Substitutions in a nanobody against a PadR protein

The starting design was a 123-residue nanobody, modelled against a bacterial transcription regulator, a PadR N-terminal domain-containing protein. Every structure and outcome described here comes from calculation rather than laboratory measurement.

Target sequence: MATAVPALSYTGLFVLQALERGHRFGFDIMDVTGLPSGTIYPALRRLEALALVRSDWEPNHRAREEGRPRRRYYELTPAGRRRLGEAEVRYRALGRLFARRSSS

Starting nanobody: QVQLQESGGGLVQAGGSLRLSCAASGRTSSIDAMGWFRQAPGKEREFVTAIDLSDGETNYADSVKGRFTISRDNAKNTAYLQMNSLKPEDTAVYYCAGSGDYFAIGDGKPQYWGQGTQVTVSS

Here is the predicted structure of the unmutated complex.
């Protein structure tokens, strides 16, 4: 029996895409998505609670070299990568459906 | 909506101390962290310190470690900044910041800002 996989919210999708592209910090994800901190940081927390994202503190020496406090960085988990891939497959399938209508 | 109001700023001689307060009002249940930033004339606003309101975890900029202490009174929805051994380079407008996420403050991206209070340290 096939069950529907719950769809990512658009915010969740954008965050996972940003992480896949190598962005690791909340402020970078805000910049590339154009979404505010009140949207991005709760989304990161939800995705971590779902085990699609994990986080840790950056190494002290990196923050010290740049003269700033340590930042929390985020990475996709294997589950997060799979969930992103599933969402992208659905997007591509929808695009093919509309394209095929024009050729007939 | 959350409002943040700073108080306690003023003029103090180098080596002196000052205590800033920041009272949060409105939907304060949406705030899980508070912090302080400062902006000197002609400079970018910079992170000073933050506190996680749930567990009291703190973070400090290297320039203020050992001299400044953040604390909180959750019953009053208030954060405090105790500033000791003040230096002329601490002169700035000090802004309270609030967020539903502690990490947002350390990243320089709080949700709420206060109006600022002037701290002037004379030599």
């Amino acid at each position: 029996m096939a069950t529907a996989v719950p769809a990512l919210s658009y915010t969740g999708l954008f965050v996972l895409q940003a992480l896949e592209r190598g962005h690791r910090f909340g402020f970078d994800i805000m910049d590339v998505t154009g979404l505010p901190s009140g949207t991005i940081y709760p989304a990161l927390r939800r995705l971590e609670a779902l085990a699609l994202v994990r986080s840790d503190w950056e190494p002290n020496h990196r923050a010290r070299e740049e003269g700033r406090p340590r930042r929390r960085y985020y990475e996709l988990t294997p589950a997060g990568r799979r969930r992103l891939g599933e969402a992208e497959v659905r997007y591509r399938a929808l695009g093919r459906l509309f394209a095929r209508r024009s050729s007939s | 909506q959350v409002q943040l109001q700073e108080s306690g700023g003023g003029l103090v001689q180098a080596g002196g101390s000052l205590r800033l307060s920041c009272a949060a009002s409105g939907r304060t249940s949406s705030i899980d962290a508070m912090g302080w930033f400062r902006q000197a004339p002609g400079k970018e606003r910079e992170f000073v310190t933050a506190i996680d309101l749930s567990d009291g975890e703190t973070n400090y900029a290297d320039s203020v470690k050992g001299r400044f202490t953040i604390s909180r009174d959750n019953a009053k929805n208030t954060a405090y900044l105790q500033m000791n051994s003040l230096k002329p380079e601490d002169t700035a407008v000090y802004y309270c910041a609030g967020s539903g996420d502690y990490f947002a403050i350390g990243d320089g991206k709080p949700q709420y800002w206060g109006q600022g209070t002037q701290v002037t340290v004379s030599s």

Residues are numbered sequentially along each chain, not by an antibody scheme. The nanobody sat on the target mainly through its third binding loop, CDR3. Binder residues D101, F103, A104 and D107 gathered around target Y41, a helix residue to which D107 also made a hydrogen bond. Binder D101 formed a salt bridge with target R45, F103 reached the target's strand residues W57 and R72, and D107 touched target F27. Binder K109 lay against target F27 and M30, with a backbone hydrogen bond to target S37, while binder Q111 rested on target G38. From the framework, F47 met the target loop at P69.

Each trial changed the binder and was compared with the parent sequence, meaning the best design up to that point.

In trial 1, A104E sharply reduced predicted binding. The alanine had rested against target Y41, and the variant could not be placed on the target with confidence. Glutamate is longer and charged, so it may have been hard to accommodate so close to the ring.

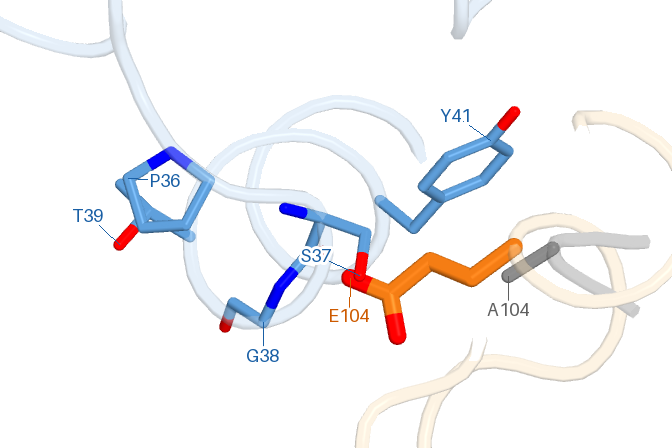
A104E overlaid on the parent's pose near target Y41, with the old side chain gray, the new one orange and target residues blue. Throughout, dashed lines are the polar contacts of just the one model drawn; a bond that most other predictions lack is treated as absent in the text.

Trial 2, A104G/G106I, was strongly disfavored by the calculation and gave no reliable pose. It removed the methyl group that met target Y41 and added bulk where glycine had only grazed target P69. Either substitution could have been responsible.

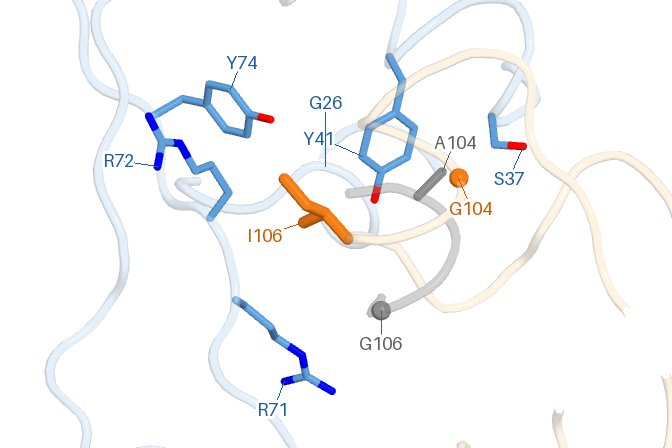
A104G/G106I overlaid on the parent's pose, with target Y41, R71 and R72.

D101N/F103D, in trial 3, was predicted to bind far worse. It took away the charge that paired with target R45 and put a carboxylate where a phenyl ring had met target Y41, W57 and R72. Both changes were plausibly costly, but no trustworthy structure emerged to tell them apart.

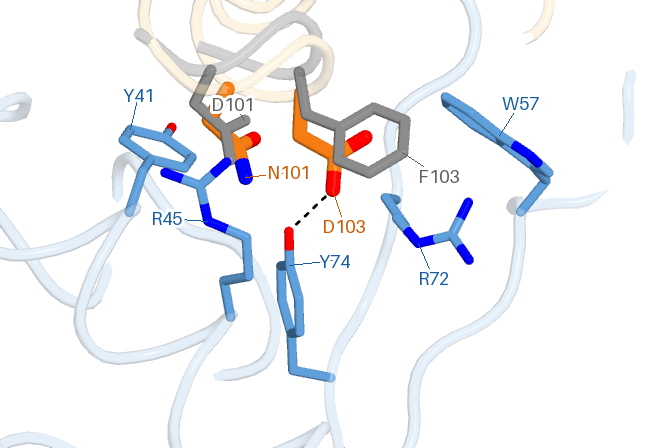
D101N/F103D beside target Y41, R45, W57 and R72.

With F103Q/G106I in trial 4, predicted binding was improved, and the variant became the parent sequence. Glutamine kept the contacts with target Y41 and R72 but lost W57, while isoleucine settled against target P69. That added nonpolar contact may have helped, although the pair shared the credit. Since isoleucine was acceptable here, A104G became the likelier culprit in trial 2.

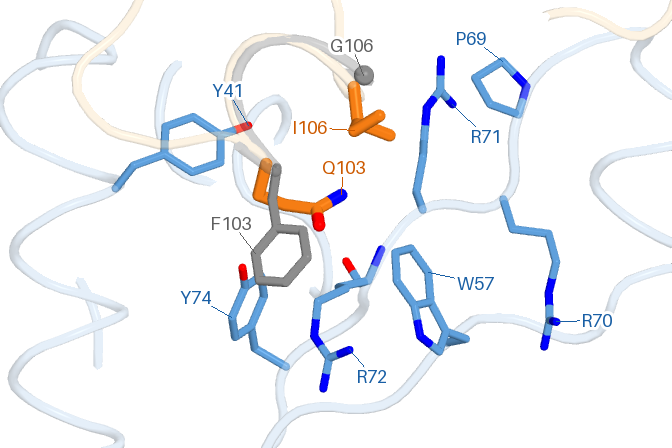
F103Q/G106I among target Y41, W57, P69 and R72.

Trial 5 introduced A104G/D107N, which was predicted to be very harmful. Both original residues had touched target Y41, and the modelled placement now became uncertain. Asparagine resembles aspartate in shape but lacks its charge and might accept the tyrosine's hydrogen bond less well. A104G alone could also have explained the loss.

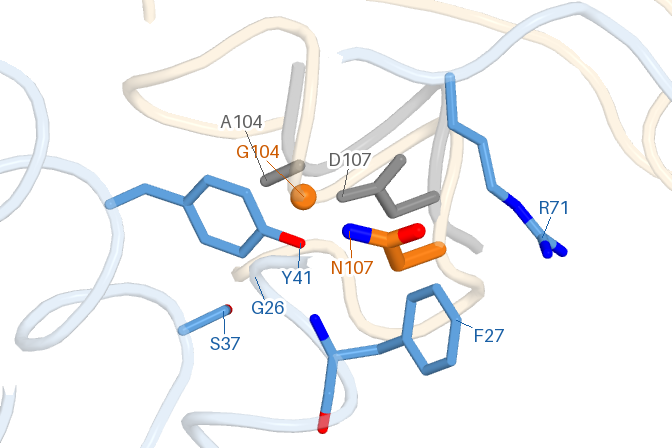
A104G/D107N overlaid on the parent's pose, with target F27 and Y41.

K109R, in trial 6, left predicted binding essentially unchanged and was not kept. Arginine preserved the packing on target F27 and M30 and the backbone hydrogen bond to S37, and added a salt bridge with target D31. The new ion pair brought no clear gain, perhaps because such pairs compete with water.

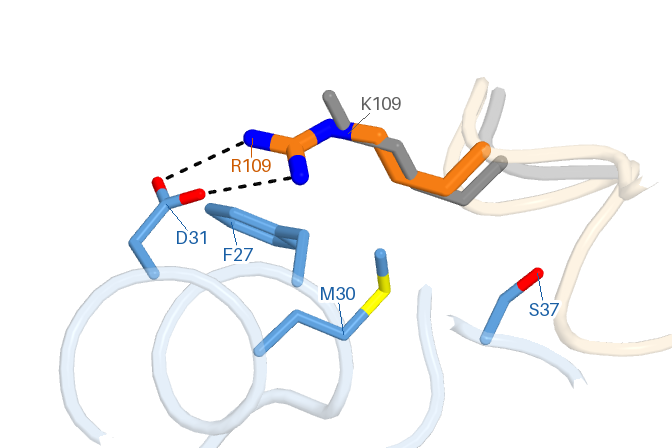
K109R with target F27, M30, D31 and S37.

The calculation strongly disfavored G100Y/I106F in trial 7. Aromatic rings replaced both a glycine that had brushed target R45 and the isoleucine lying on target P69. One or both may have been too bulky, though no dependable pose was available to show a clash.

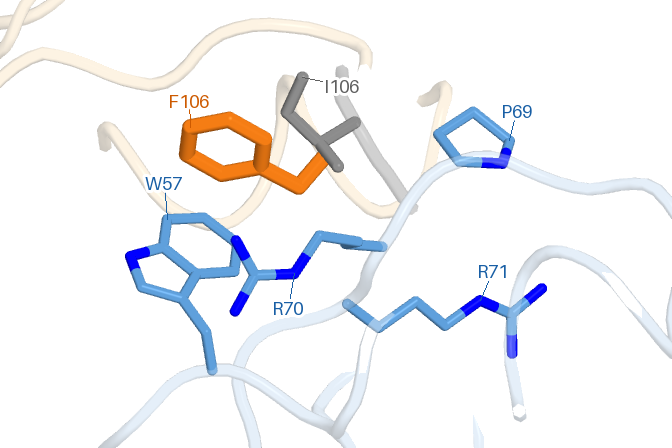
The I106F substitution near target W57 and P69.

In trial 8, I106L was predicted to be helpful and was carried forward. Leucine kept the contact with target P69 and also reached target W57. The two side chains are equal in size, but leucine branches farther from the backbone, which probably suited the space between these nonpolar rings.

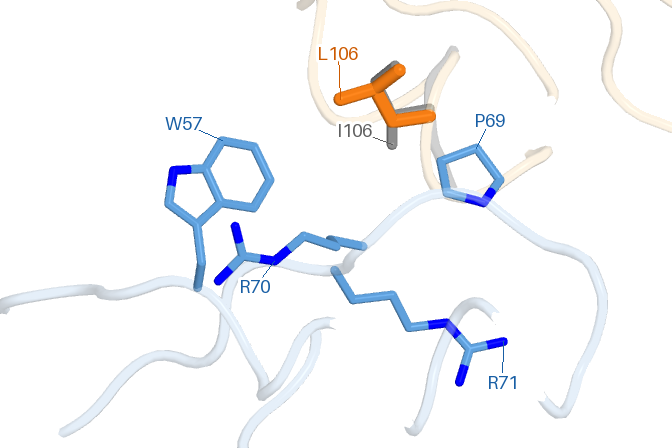
I106L beside target W57 and P69.

Predicted binding fell steeply with D101F/L106V in trial 9, leaving the binder's position unresolved. Phenylalanine could not replace the salt bridge to target R45, and the shorter valine may have fallen short of target W57. Their separate effects remained unknown.

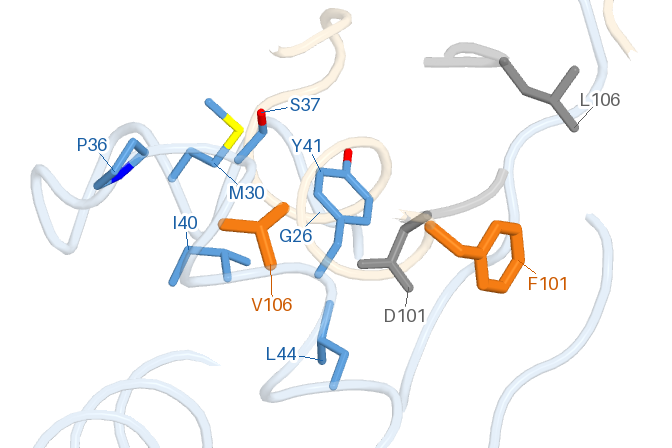
D101F/L106V overlaid on the parent's pose, with target M30, S37 and Y41.

Trial 10, D107Y, was predicted to bind much worse. The aspartate had both touched target Y41 and hydrogen-bonded to it, whereas the variant had no convincing pose. This single substitution suggested that the site suited a compact hydrogen-bond acceptor better than a large ring.

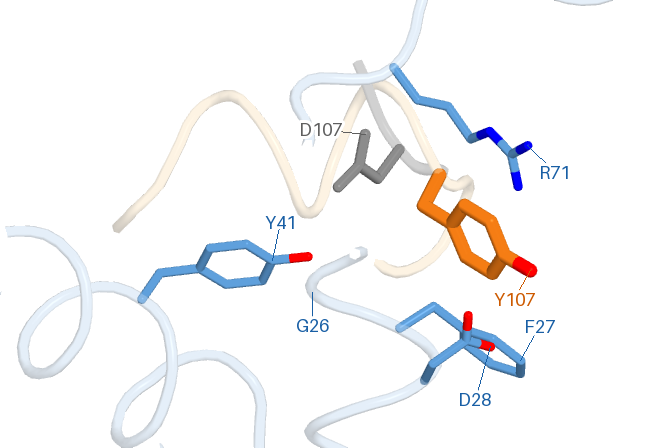
D107Y near target F27, Y41 and R71.

K109Y/Q111E, in trial 11, was predicted to be harmless but no real advance, so the parent sequence stayed. Tyrosine covered target F27 and M30 as lysine had, and glutamate still rested on target G38. The hydrogen bond to target S37 survived too, as a backbone bond can when the side chain changes.

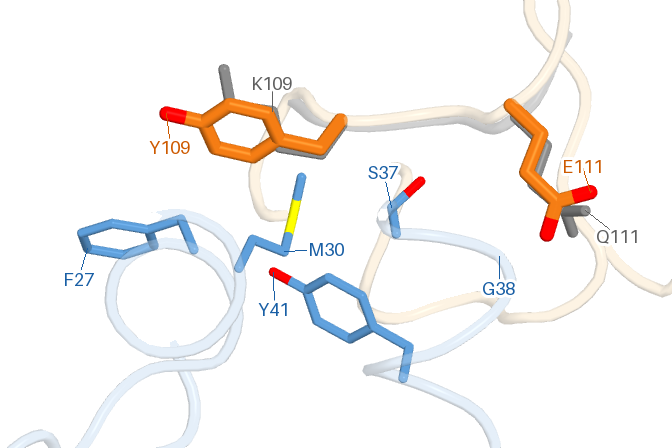
K109Y/Q111E with target F27, M30, S37 and G38.

For Q103W in trial 12, predicted binding was reduced. In the current parent, glutamine touched target W57 as well as Y41 and R72. Tryptophan kept all of these and added target Y74, so the contacts did not explain the decline. The large ring may have strained the loop.

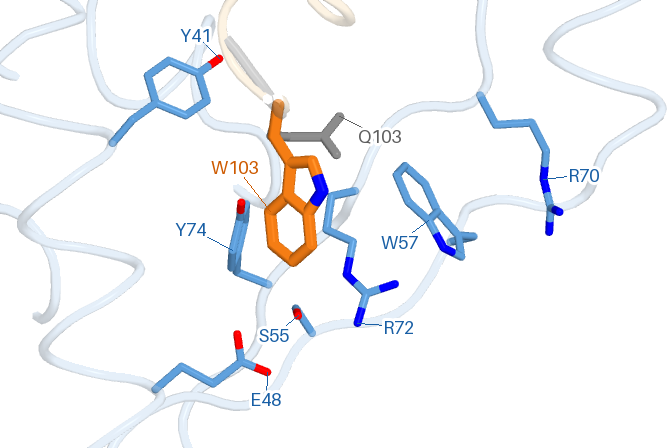
Q103W among target Y41, W57, R72 and Y74.

A104F was heavily disfavored by the calculation in trial 13. Exchanging the methyl group against target Y41 for a benzyl group left no credible pose. Since phenylalanine is uncharged, this result and that of A104E together pointed to limited room.

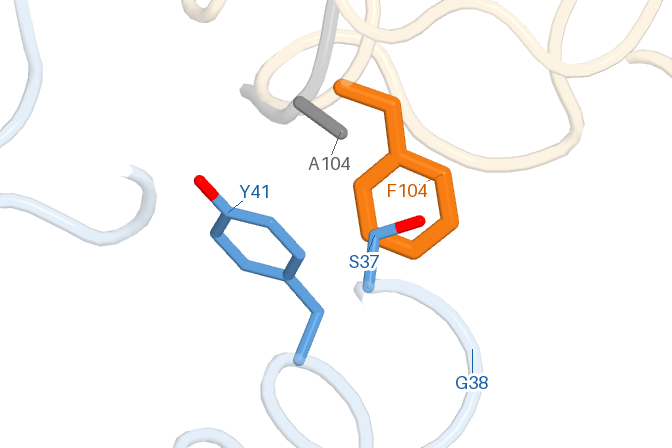
A104F near target S37, G38 and Y41.

Trial 14 combined G100E/A104Y, and predicted binding was greatly reduced. Glutamate might have paired with target R45, which the glycine had skimmed, but the prediction was too uncertain to show this. Tyrosine probably crowded target Y41, so the effect of G100E itself could not be judged.

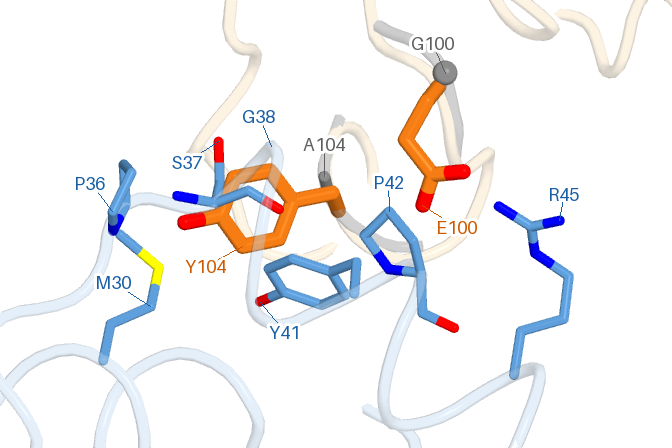
G100E/A104Y overlaid on the parent's pose, with target Y41, P42 and R45.

In trial 15, A104V/D107N was predicted to be severely harmful, again without a well-defined pose. Even valine may have been too large against target Y41. However, the hydrogen-bonding aspartate changed as well, and D107N was never tested alone.

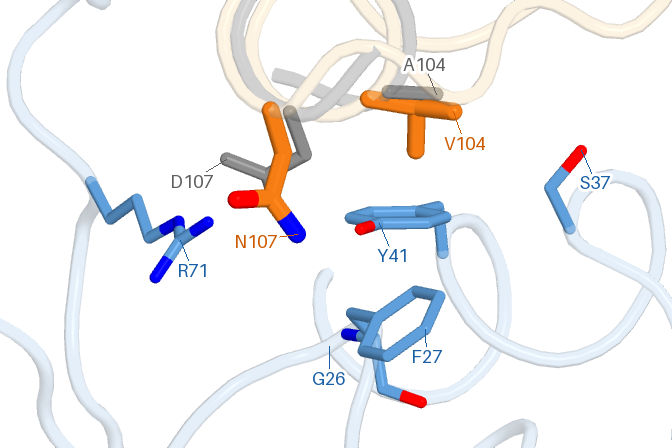
A104V/D107N overlaid on the parent's pose, with target F27 and Y41.

G100I/Q103V, in trial 16, was predicted to bind better and became the parent sequence. Where glycine had scarcely reached target R45, isoleucine lay against target P42, and valine retained glutamine's contacts with target Y41, W57 and R72. Compact nonpolar side chains plausibly suited these surfaces, but neither substitution could be credited separately.

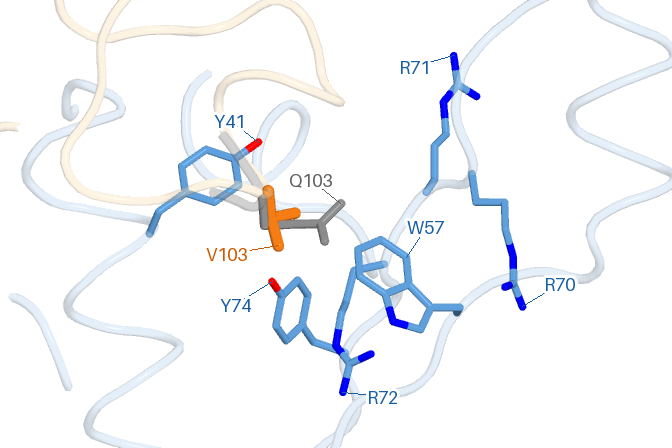
The Q103V substitution beside target Y41, W57 and R72.

That variant was the best design overall. It differed from the start by G100I/F103V/G106L, had a confidently modelled interface and was predicted to bind far better.

Final nanobody: QVQLQESGGGLVQAGGSLRLSCAASGRTSSIDAMGWFRQAPGKEREFVTAIDLSDGETNYADSVKGRFTISRDNAKNTAYLQMNSLKPEDTAVYYCAGSIDYVAILDGKPQYWGQGTQVTVSS

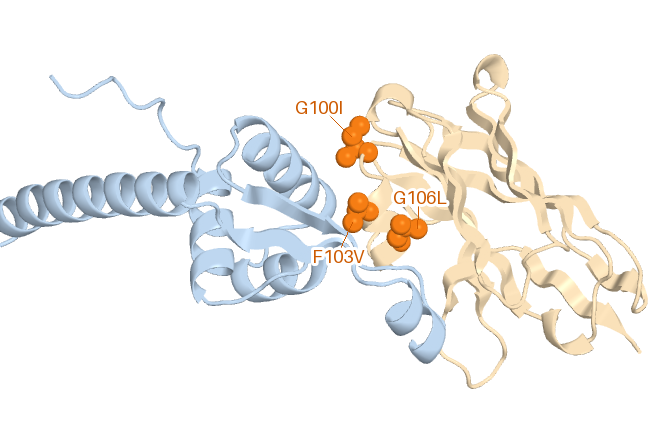
The final complex, with the target pale blue, the binder pale orange and the side chains that differ from the start as orange spheres.

In this model, binder D101 still touched target Y41 but no longer formed the salt bridge with R45. Target R64 paired with framework D62 and also lay near the like charge of framework K65, and binder F47 remained on target P69. These framework positions were never varied.

The predictions favored a binder that fitted closely around target Y41, with alanine at 104 and a hydrogen-bonding aspartate at 107. Every variant that altered either residue, or D101, lost its reliable pose, although D101 was only changed in pairs and its charge was not shown to be essential. Around this core, the calculations favored moderately sized nonpolar side chains: leucine at 106 against target W57 and P69 and, as a pair, isoleucine at 100 against target P42 with valine at 103 against target Y41, W57 and R72. Position 109 accepted lysine, arginine or tyrosine over target F27 and M30, and 111 accepted glutamine or glutamate, with no clear predicted gain. The changes to avoid were extra bulk or charge at 104, tyrosine at 107 and tryptophan at 103, and aromatic rings at 100 and 106 were disfavored when tried together.